# Substitutions in a minibinder against a phospholipase D-like protein

The target is a phospholipase D-like protein from Burkholderiaceae.

Target sequence: MQSRRIFKSATASQHEVRELFQFVFLGELLNPGSATWLVSPWISDVPILDNRSGAFNLVEPDWGSREITISEMLLSLMRRGQPVSIATRSLDHNKRFLSTMREKARNSGVNSKLWINDGADALHTKGLLTDRALLSGSMNFTYGGFELNDEVISFDVDLQQIAEARLNFDKYRTG

Starting binder sequence: MSKKEKIEKEAEEILKKLAKFNDFLLRKYGGLDVDPLQNKFSNFDEFVDRWREFKKKLKELVKELKKRR

The predicted pose of the binder on its target:
């Protein structure tokens, strides 16, 4: 079994966990897989990559000189033709992030790549899933999760675990 | 080759290196071809250190390319 558990807090490993998310997102942008899932009961548009120097415009020229957030990472994946699926609870908190995703996808002409289930009210699972990796555990994809809370994150690259996670996440798709 | 075209070619080479580096780290720290006894390649701290070094080199190279315009 090929996995790693990371214990983070406001004072330990929080930057490293954010950099692991950078690594997974950038890997998908450079070699897109078949799909990306983002699952979290609570979600906000958290900064993932500091691109204020503009160095990562080589990866995505439209980013510009600014911090790159989860919504912008997902948009860039959709622009590369990758389907993106999001599952979250029907919480007012989540409406801003979901509205941002829908607007960005529409404005870039990639709304056919975006799938949202915002009514998964029994959802307790948190995960970022690609063909190559699963980041899962206790951490919601919010500022509190990344910056403040004590959390445990699992980093899994075992293909059987990834396939099992995809089957479980696919139950949240509607239509 | 124009100065702009040379810079664009160097940028493409950097992106290929970044993709290969990402793939290498995934295999070594994610365990796709990790020997269970090779704790060093499964070390999250080493992954983070190498990733930070690569990002630093990318920033330095981009600054150098901008200066030569």
């Amino acid at each position: 079994m090929q996995s790693r558990r990371i214990f983070k807090s406001a004072t330990a490993s929080q930057h490293e966990v954010r950099e692991l998310f950078q690594f997974v997102f950038l890997g998908e942008l450079l070699n897109p897989g078949s799909a990306t899932w983002l699952v979290s009961p609570w979600i906000s548009d958290v900064p993932i990559l500091d691109n204020r120097s503009g160095a990562f415009n080589l990866v995505e020229p439209d980013w510009g000189s600014r911090e790159i957030t989860i919504s912008e990472m997902l948009l860039s994946l959709m622009r590369r033709g990758q389907p993106v699926s999001i599952a979250t609870r029907s919480l007012d908190h989540n409406k801003r992030f979901l509205s941002t995703m829908r607007e960005k996808a529409r404005n870039s002409g990639v709304n056919s790549k975006l799938w949202i289930n915002d009514g998964a009210d029994a959802l307790h699972t948190k995960g970022l899933l690609t063909d190559r990796a699963l980041l899962s555990g206790s951490m919601n994809f919010t500022y509190g999760g990344f910056e403040l809370n004590d959390e445990v994150i699992s980093f899994d690259v075992d293909l059987q675990q990834i396939a099992e996670a995809r089957l479980n996440f696919d139950k949240y798709r509607t239509g | 080759m124009s100065k702009k075209e040379k810079i664009e070619k160097e940028a493409e080479e950097i992106l290929k290196k970044l993709a290969k580096f990402n793939d290498f780290l995934l295999r070594k720290y994610g365990g796709l071809d990790v020997d269970p006894l090779q704790n060093k390649f499964s070390n999250f701290d080493e992954f983070v250190d190498r990733w930070r070094e690569f990002k630093k080199k990318l920033k330095e190279l981009v600054k150098e390319l901008k200066k030569r315009r």

All structures and binding effects here, however plausible, are computed rather than measured.

## 1. What does Gly31→Lys + Asn43→Tyr do?

Prediction: Computed binding is essentially unchanged, so the starting binder remains the template. Neither it nor this mutant, with a charged loop residue and an aromatic ring in helix 2, docks in a reliable position.

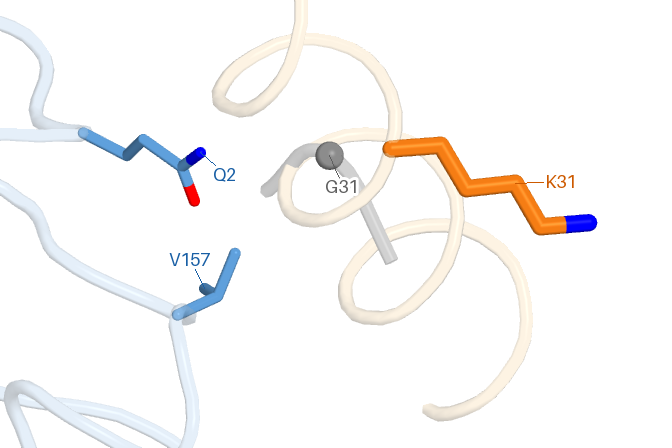
Gly31→Lys near target Gln2 and Val157, with the old residue gray, the new one orange and target residues blue. Each close-up shows one of several predicted models, with close polar atoms joined by dashes; the text counts only contacts that most of the models share.

## 2. How does Ala19→His + Asn22→Ile + Leu32→Ala fare?

Prediction: This mutant is predicted to bind worse. Helix 1 gains bulk and the loop loses some, but docking remains uncertain, leaving no contacts to explain the decline.

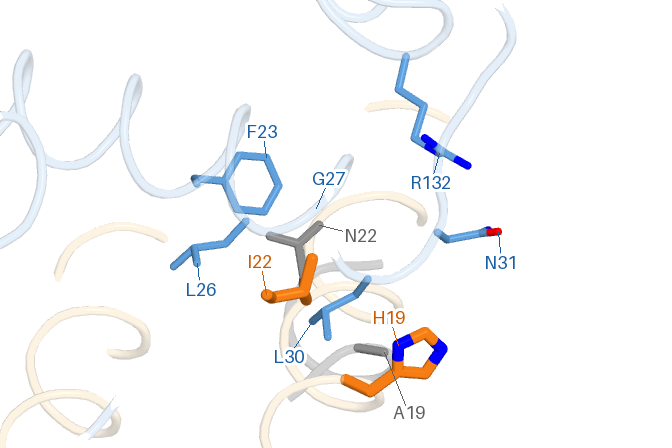
Asn22→Ile and Ala19→His near target Phe23, Gly27 and Leu30.

## 3. What follows from Gly31→Val + Phe44→Met + Lys66→Gln?

Prediction: Predicted binding is weaker. The loop loses a flexible glycine, and helix 2 an aromatic ring and a charge. Without a dependable model of the complex, the cause is unclear.

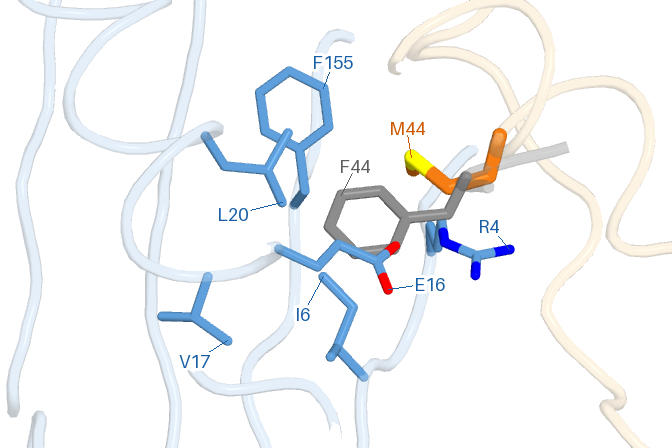
Phe44→Met near target Arg4, Ile6, Glu16 and Leu20.

## 4. What is the effect of Ala19→Val + Phe47→Leu?

Prediction: The pair is computed to be unfavorable. Each helix receives a branched aliphatic side chain, but no clear binding arrangement emerges. The starting binder is still the template.

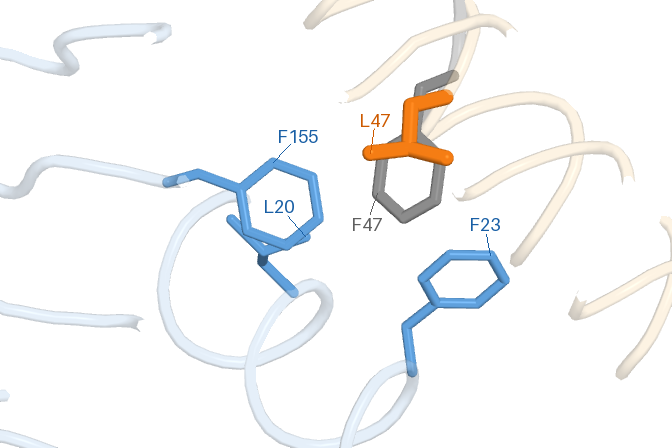
Phe47→Leu near target Leu20, Phe23 and Phe155.

## 5. What does Asn22→His + Tyr29→Ala do?

Prediction: The mutant is predicted to bind far more tightly and becomes the template. It now docks convincingly, with both new helix 1 residues at the interface. His22 lies against target Phe23 and Gly27 and hydrogen-bonds to their backbone, while the backbone of Ala29 hydrogen-bonds to target Arg4.

Histidine offers both a flat packing surface and polar nitrogens, and removing tyrosine may let the helix approach more closely. Neither substitution can take the credit alone.

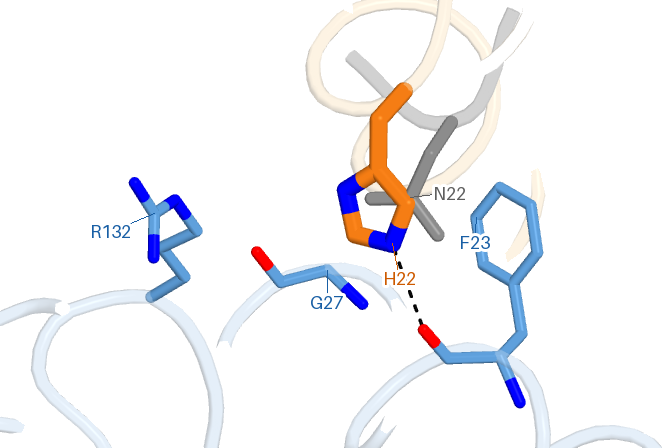
Asn22→His near target Phe23, Gly27 and Arg132.

## 6. How about Asp23→Leu + Val48→Met?

Prediction: Predicted binding is much weaker. In helix 1, Leu23 reaches target Asn31, where aspartate had no lasting contact. In helix 2, Val48 touched target Glu16, and the longer methionine adds Glu19 and Leu20.

However, the binder shifts, its Leu26 leaves target Phe155, and its Asp45 approaches target Glu16. Lost packing and repulsion between these acids may outweigh the gains.

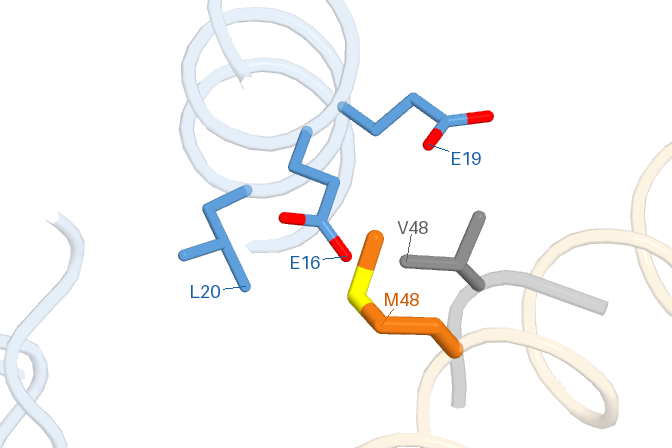
Val48→Met near target Glu16, Glu19 and Leu20.

## 7. What comes of Lys28→Arg + Phe44→Met + Leu58→Ser?

Prediction: Together they are computed to be strongly unfavorable. Position 28 in helix 1 loses its backbone hydrogen bond to target Arg4. In helix 2, Met44 keeps phenylalanine's contacts with target Ile6, Glu16 and Leu20 but misses Arg4.

Ser58 trades leucine's packing on target Phe56 for a hydrogen bond to the target's Ala55 backbone, and binder Trp51 loses its hydrogen bond to target Gln22. The interface may be loosening at both ends.

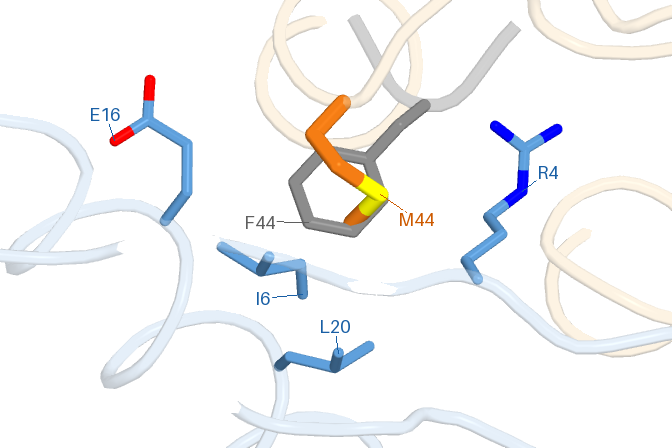
Phe44→Met near target Arg4, Ile6, Glu16 and Leu20.

## 8. What happens with Ala11→Thr + Leu26→Val?

Prediction: The mutant is predicted to bind far worse and no longer docks reliably. In helix 1, Ala11 only grazed target Leu58, whereas binder Leu26 nestled among target Phe23, Arg132, Phe155 and Val157. Valine may fill that largely hydrophobic site poorly, although threonine could also contribute.

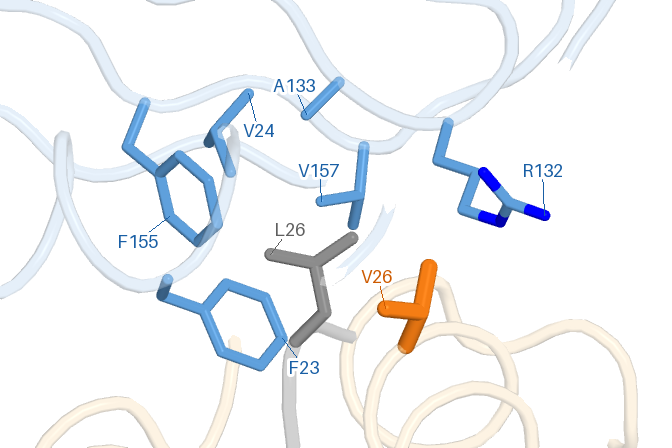
Leu26→Val near target Phe23, Arg132, Phe155 and Val157.

## 9. What does Gly30→Ser + Phe47→Leu do?

Prediction: These substitutions are predicted to weaken binding greatly. Gly30, at the end of helix 1, skimmed target Ser3, Arg4, Phe155 and Val157. Serine rests on Val157 and makes a backbone hydrogen bond to target Gln2, but binder Lys28 loses its bond to target Arg4, perhaps because this corner has little room. In helix 2, Leu47 retains target Phe23 but loses Leu20.

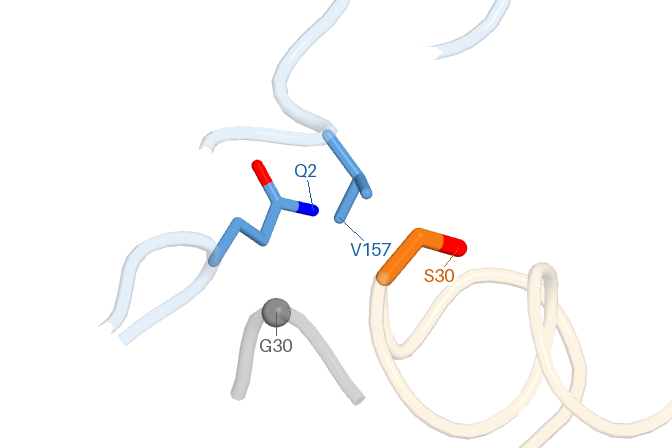
Gly30→Ser near target Gln2 and Val157, with the old binder superimposed on the new pose.

## 10. How does Leu18→Phe + Ala19→Glu + Leu26→Glu fare?

Prediction: Predicted binding is far weaker, and docking becomes uncertain. All three helix 1 positions faced hydrophobic target residues: Leu18 met Phe23, Leu26 and Leu30, Ala19 met Leu30, and binder Leu26 sat between Phe23 and Phe155. Burying glutamates there is probably costly, and the larger Phe18 may add crowding.

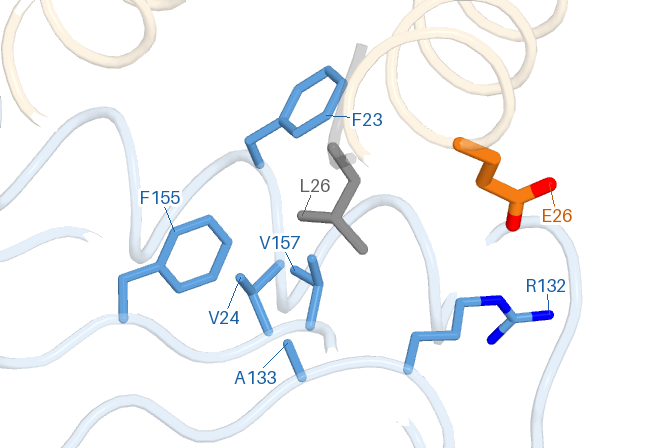
Leu26→Glu near target Phe23, Arg132 and Phe155, with the mutant superimposed on the template's pose.

## 11. What is the effect of Ser2→Thr + Phe41→Glu + Phe47→Leu?

Prediction: Predicted binding is stronger, and this mutant becomes the template. Thr2, near the N-terminus, stays off the target as serine did. Loop residue Phe41 had no persistent contact, while Glu41 brushes target Arg4. In helix 2, Leu47 covers target Leu20 and Phe23 as phenylalanine did.

The contacts do not explain the gain well, since His22 and Lys28 lose hydrogen bonds to target Gly27 and Arg4, respectively. An acid near Arg4 may help, but no salt bridge appears. Leu47 also occurs in mutants 4 and 9, so it is no general remedy.

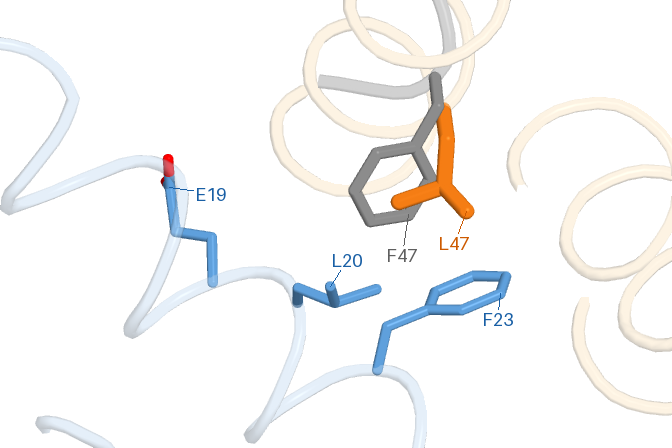
Phe47→Leu near target Glu19, Leu20 and Phe23.

## 12. What follows from Ala29→Leu + Leu47→Phe?

Prediction: The mutant is predicted to bind much more weakly. Leu29 keeps the backbone hydrogen bond to target Arg4 and adds contact with Phe155, while Phe47, like leucine, covers target Leu20 and Phe23.

Elsewhere, binder Leu18 leaves target Phe23, and Lys66 loses its hydrogen bond to target Ser53. The previous template accommodated Phe47, which hints that bulk at position 29 is the larger problem.

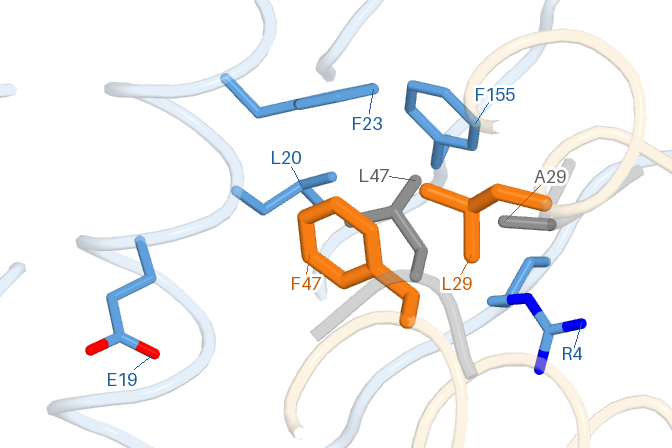
Leu47→Phe and Ala29→Leu near target Arg4, Leu20, Phe23 and Phe155.

## 13. How about Ala11→Ile + Gly30→His + Phe44→Met?

Prediction: This combination is computed to be highly unfavorable. Ile11 makes fuller contact with target Leu58 than alanine did. His30 meets target Leu159 instead of the corner glycine skimmed, and Met44 keeps target Arg4 but exchanges Ile6, Glu16 and Leu20 for Phe155.

The binder moves, gaining a salt bridge from Asp45 to target Arg4 but pulling its Leu26 off target Phe23 and Phe155. As with serine, a side chain at position 30 may disturb the fit.

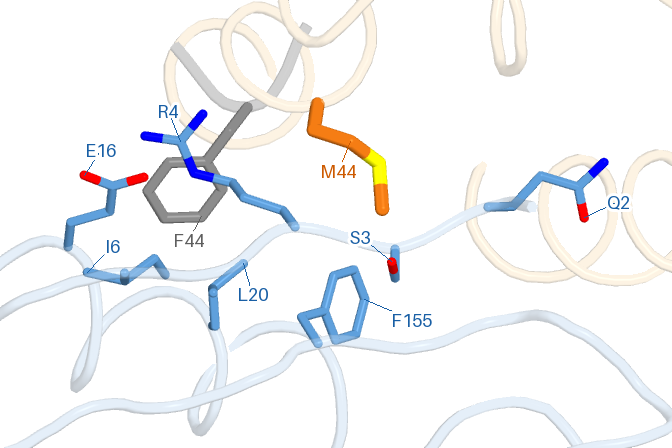
Phe44→Met near target Arg4, Ile6, Leu20 and Phe155.

## 14. What does Val48→Met + Leu58→Tyr do?

Prediction: These helix 2 substitutions are predicted to weaken binding. Position 48 moves from target Glu16 to Glu19 and Leu20. Tyr58 preserves contact with target Phe56, adding packing and a hydrogen bond to Ala55.

As in mutant 6, which shares Met48, the binder shifts and its Leu26 loses target Phe155. Ala29 also loses its bond to target Arg4. The longer methionine may be displacing the helices.

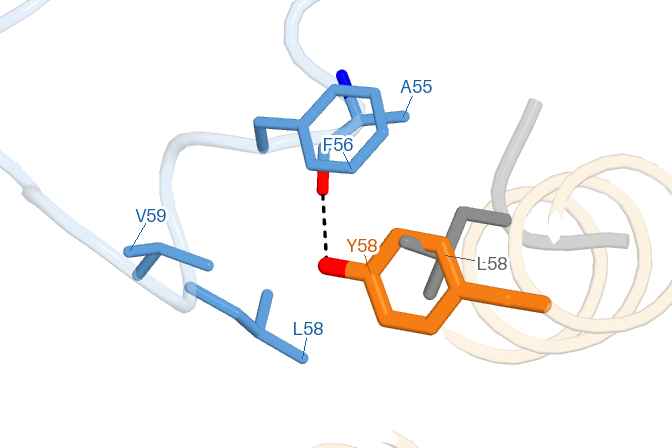
Leu58→Tyr near target Ala55, Phe56 and Val59.

## 15. What happens with Ala19→Gly + Asp23→Leu?

Prediction: The mutant is predicted to bind much worse, and no trustworthy docking remains. Ala19 rested on target Leu30, while Asp23 had no regular partner. Glycine removes that methyl group and may destabilize helix 1, though leucine's share is unknown.

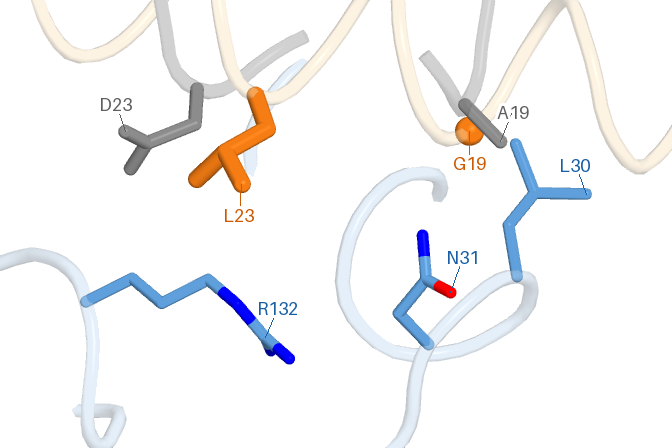
Ala19→Gly and Asp23→Leu near target Leu30, Asn31 and Arg132.

## 16. What comes of Ala19→Gly + Asp23→Leu + Leu58→Tyr?

Prediction: Predicted binding is far weaker than the template's. Gly19 only grazes target Leu30, and Leu23 gains contact with target Arg132. Tyr58 extends leucine's contact with target Phe56 to Ala55 and Val59, hydrogen-bonding to the Ala55 backbone.

Adding tyrosine to mutant 15 restores a defined docking. Still, binder Leu18 loses target Phe23 and Leu30, and Trp51 loses target Phe56, which suggests poorer central packing.

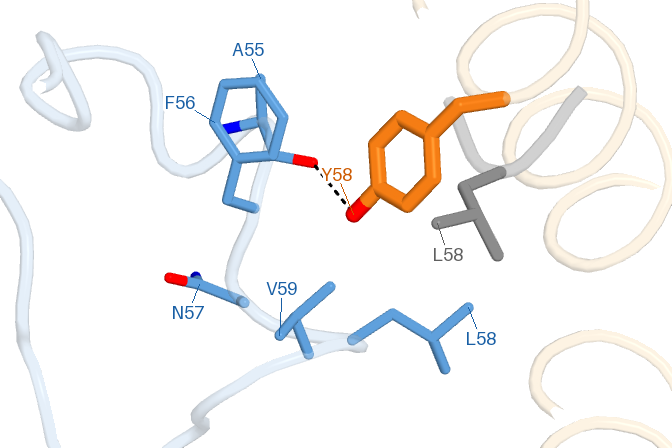
Leu58→Tyr near target Ala55, Phe56 and Val59, with the old binder superimposed on the new pose.

## 17. How does Ala19→Gly + Leu26→Ile fare?

Prediction: The pair is computed to be very unfavorable. Gly19 makes only glancing contact with target Leu30 and Asn31. Ile26 keeps target Phe23 and Phe155 but loses Arg132. Binder Ala29 also loses its bond to target Arg4, and Leu47 leaves target Leu20. Isoleucine branches nearer the backbone than leucine and may fit less well, but glycine could account for the decline too.

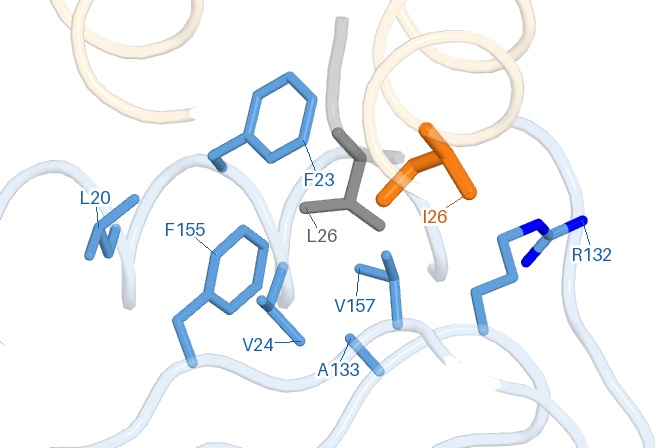
Leu26→Ile near target Phe23, Arg132 and Phe155.

## What does this target want from a binder?

Mutant 11 is the best overall, predicted to bind far better than the starting binder. It carries Ser2→Thr + Asn22→His + Tyr29→Ala + Phe41→Glu + Phe47→Leu.

Final binder sequence: MTKKEKIEKEAEEILKKLAKFHDFLLRKAGGLDVDPLQNKESNFDELVDRWREFKKKLKELVKELKKRR

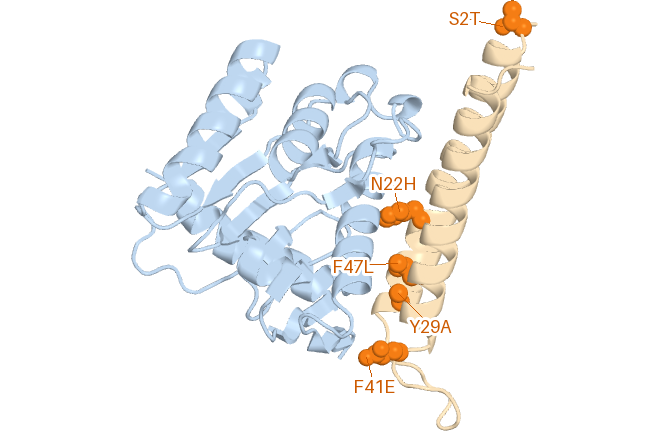
The final complex, with the target pale blue, the binder pale orange and the substituted side chains as orange spheres.

The predictions favor hydrophobic cover for target Phe23, supplied by binder Leu18, Leu25, Leu26, Leu47 and Trp51, with His22 both packing there and hydrogen-bonding to the backbone. Binder Leu26 also reaches target Phe155, and Phe44 spans target Arg4, Ile6, Glu16 and Leu20. Farther along, binder Leu15, Leu58 and Val62 cover the target's Ala55 to Val59 stretch.

Polar contacts complete the modelled interface. Binder Arg52 forms salt bridges with target Glu16 and Glu19, and Lys55 with Glu19. Trp51 and Lys55 hydrogen-bond to target Gln22, and the backbones of Ala29 and Lys40 to target Arg4.

The predictions also favor small residues at binder positions 19, 29 and 30: alanine, alanine and glycine. They argue against replacing Leu26, and against glycine at 19, leucine at 23 and methionine at 44 or 48, although each was tried only in combination. New contacts repeatedly fail to improve predicted binding when existing packing is lost.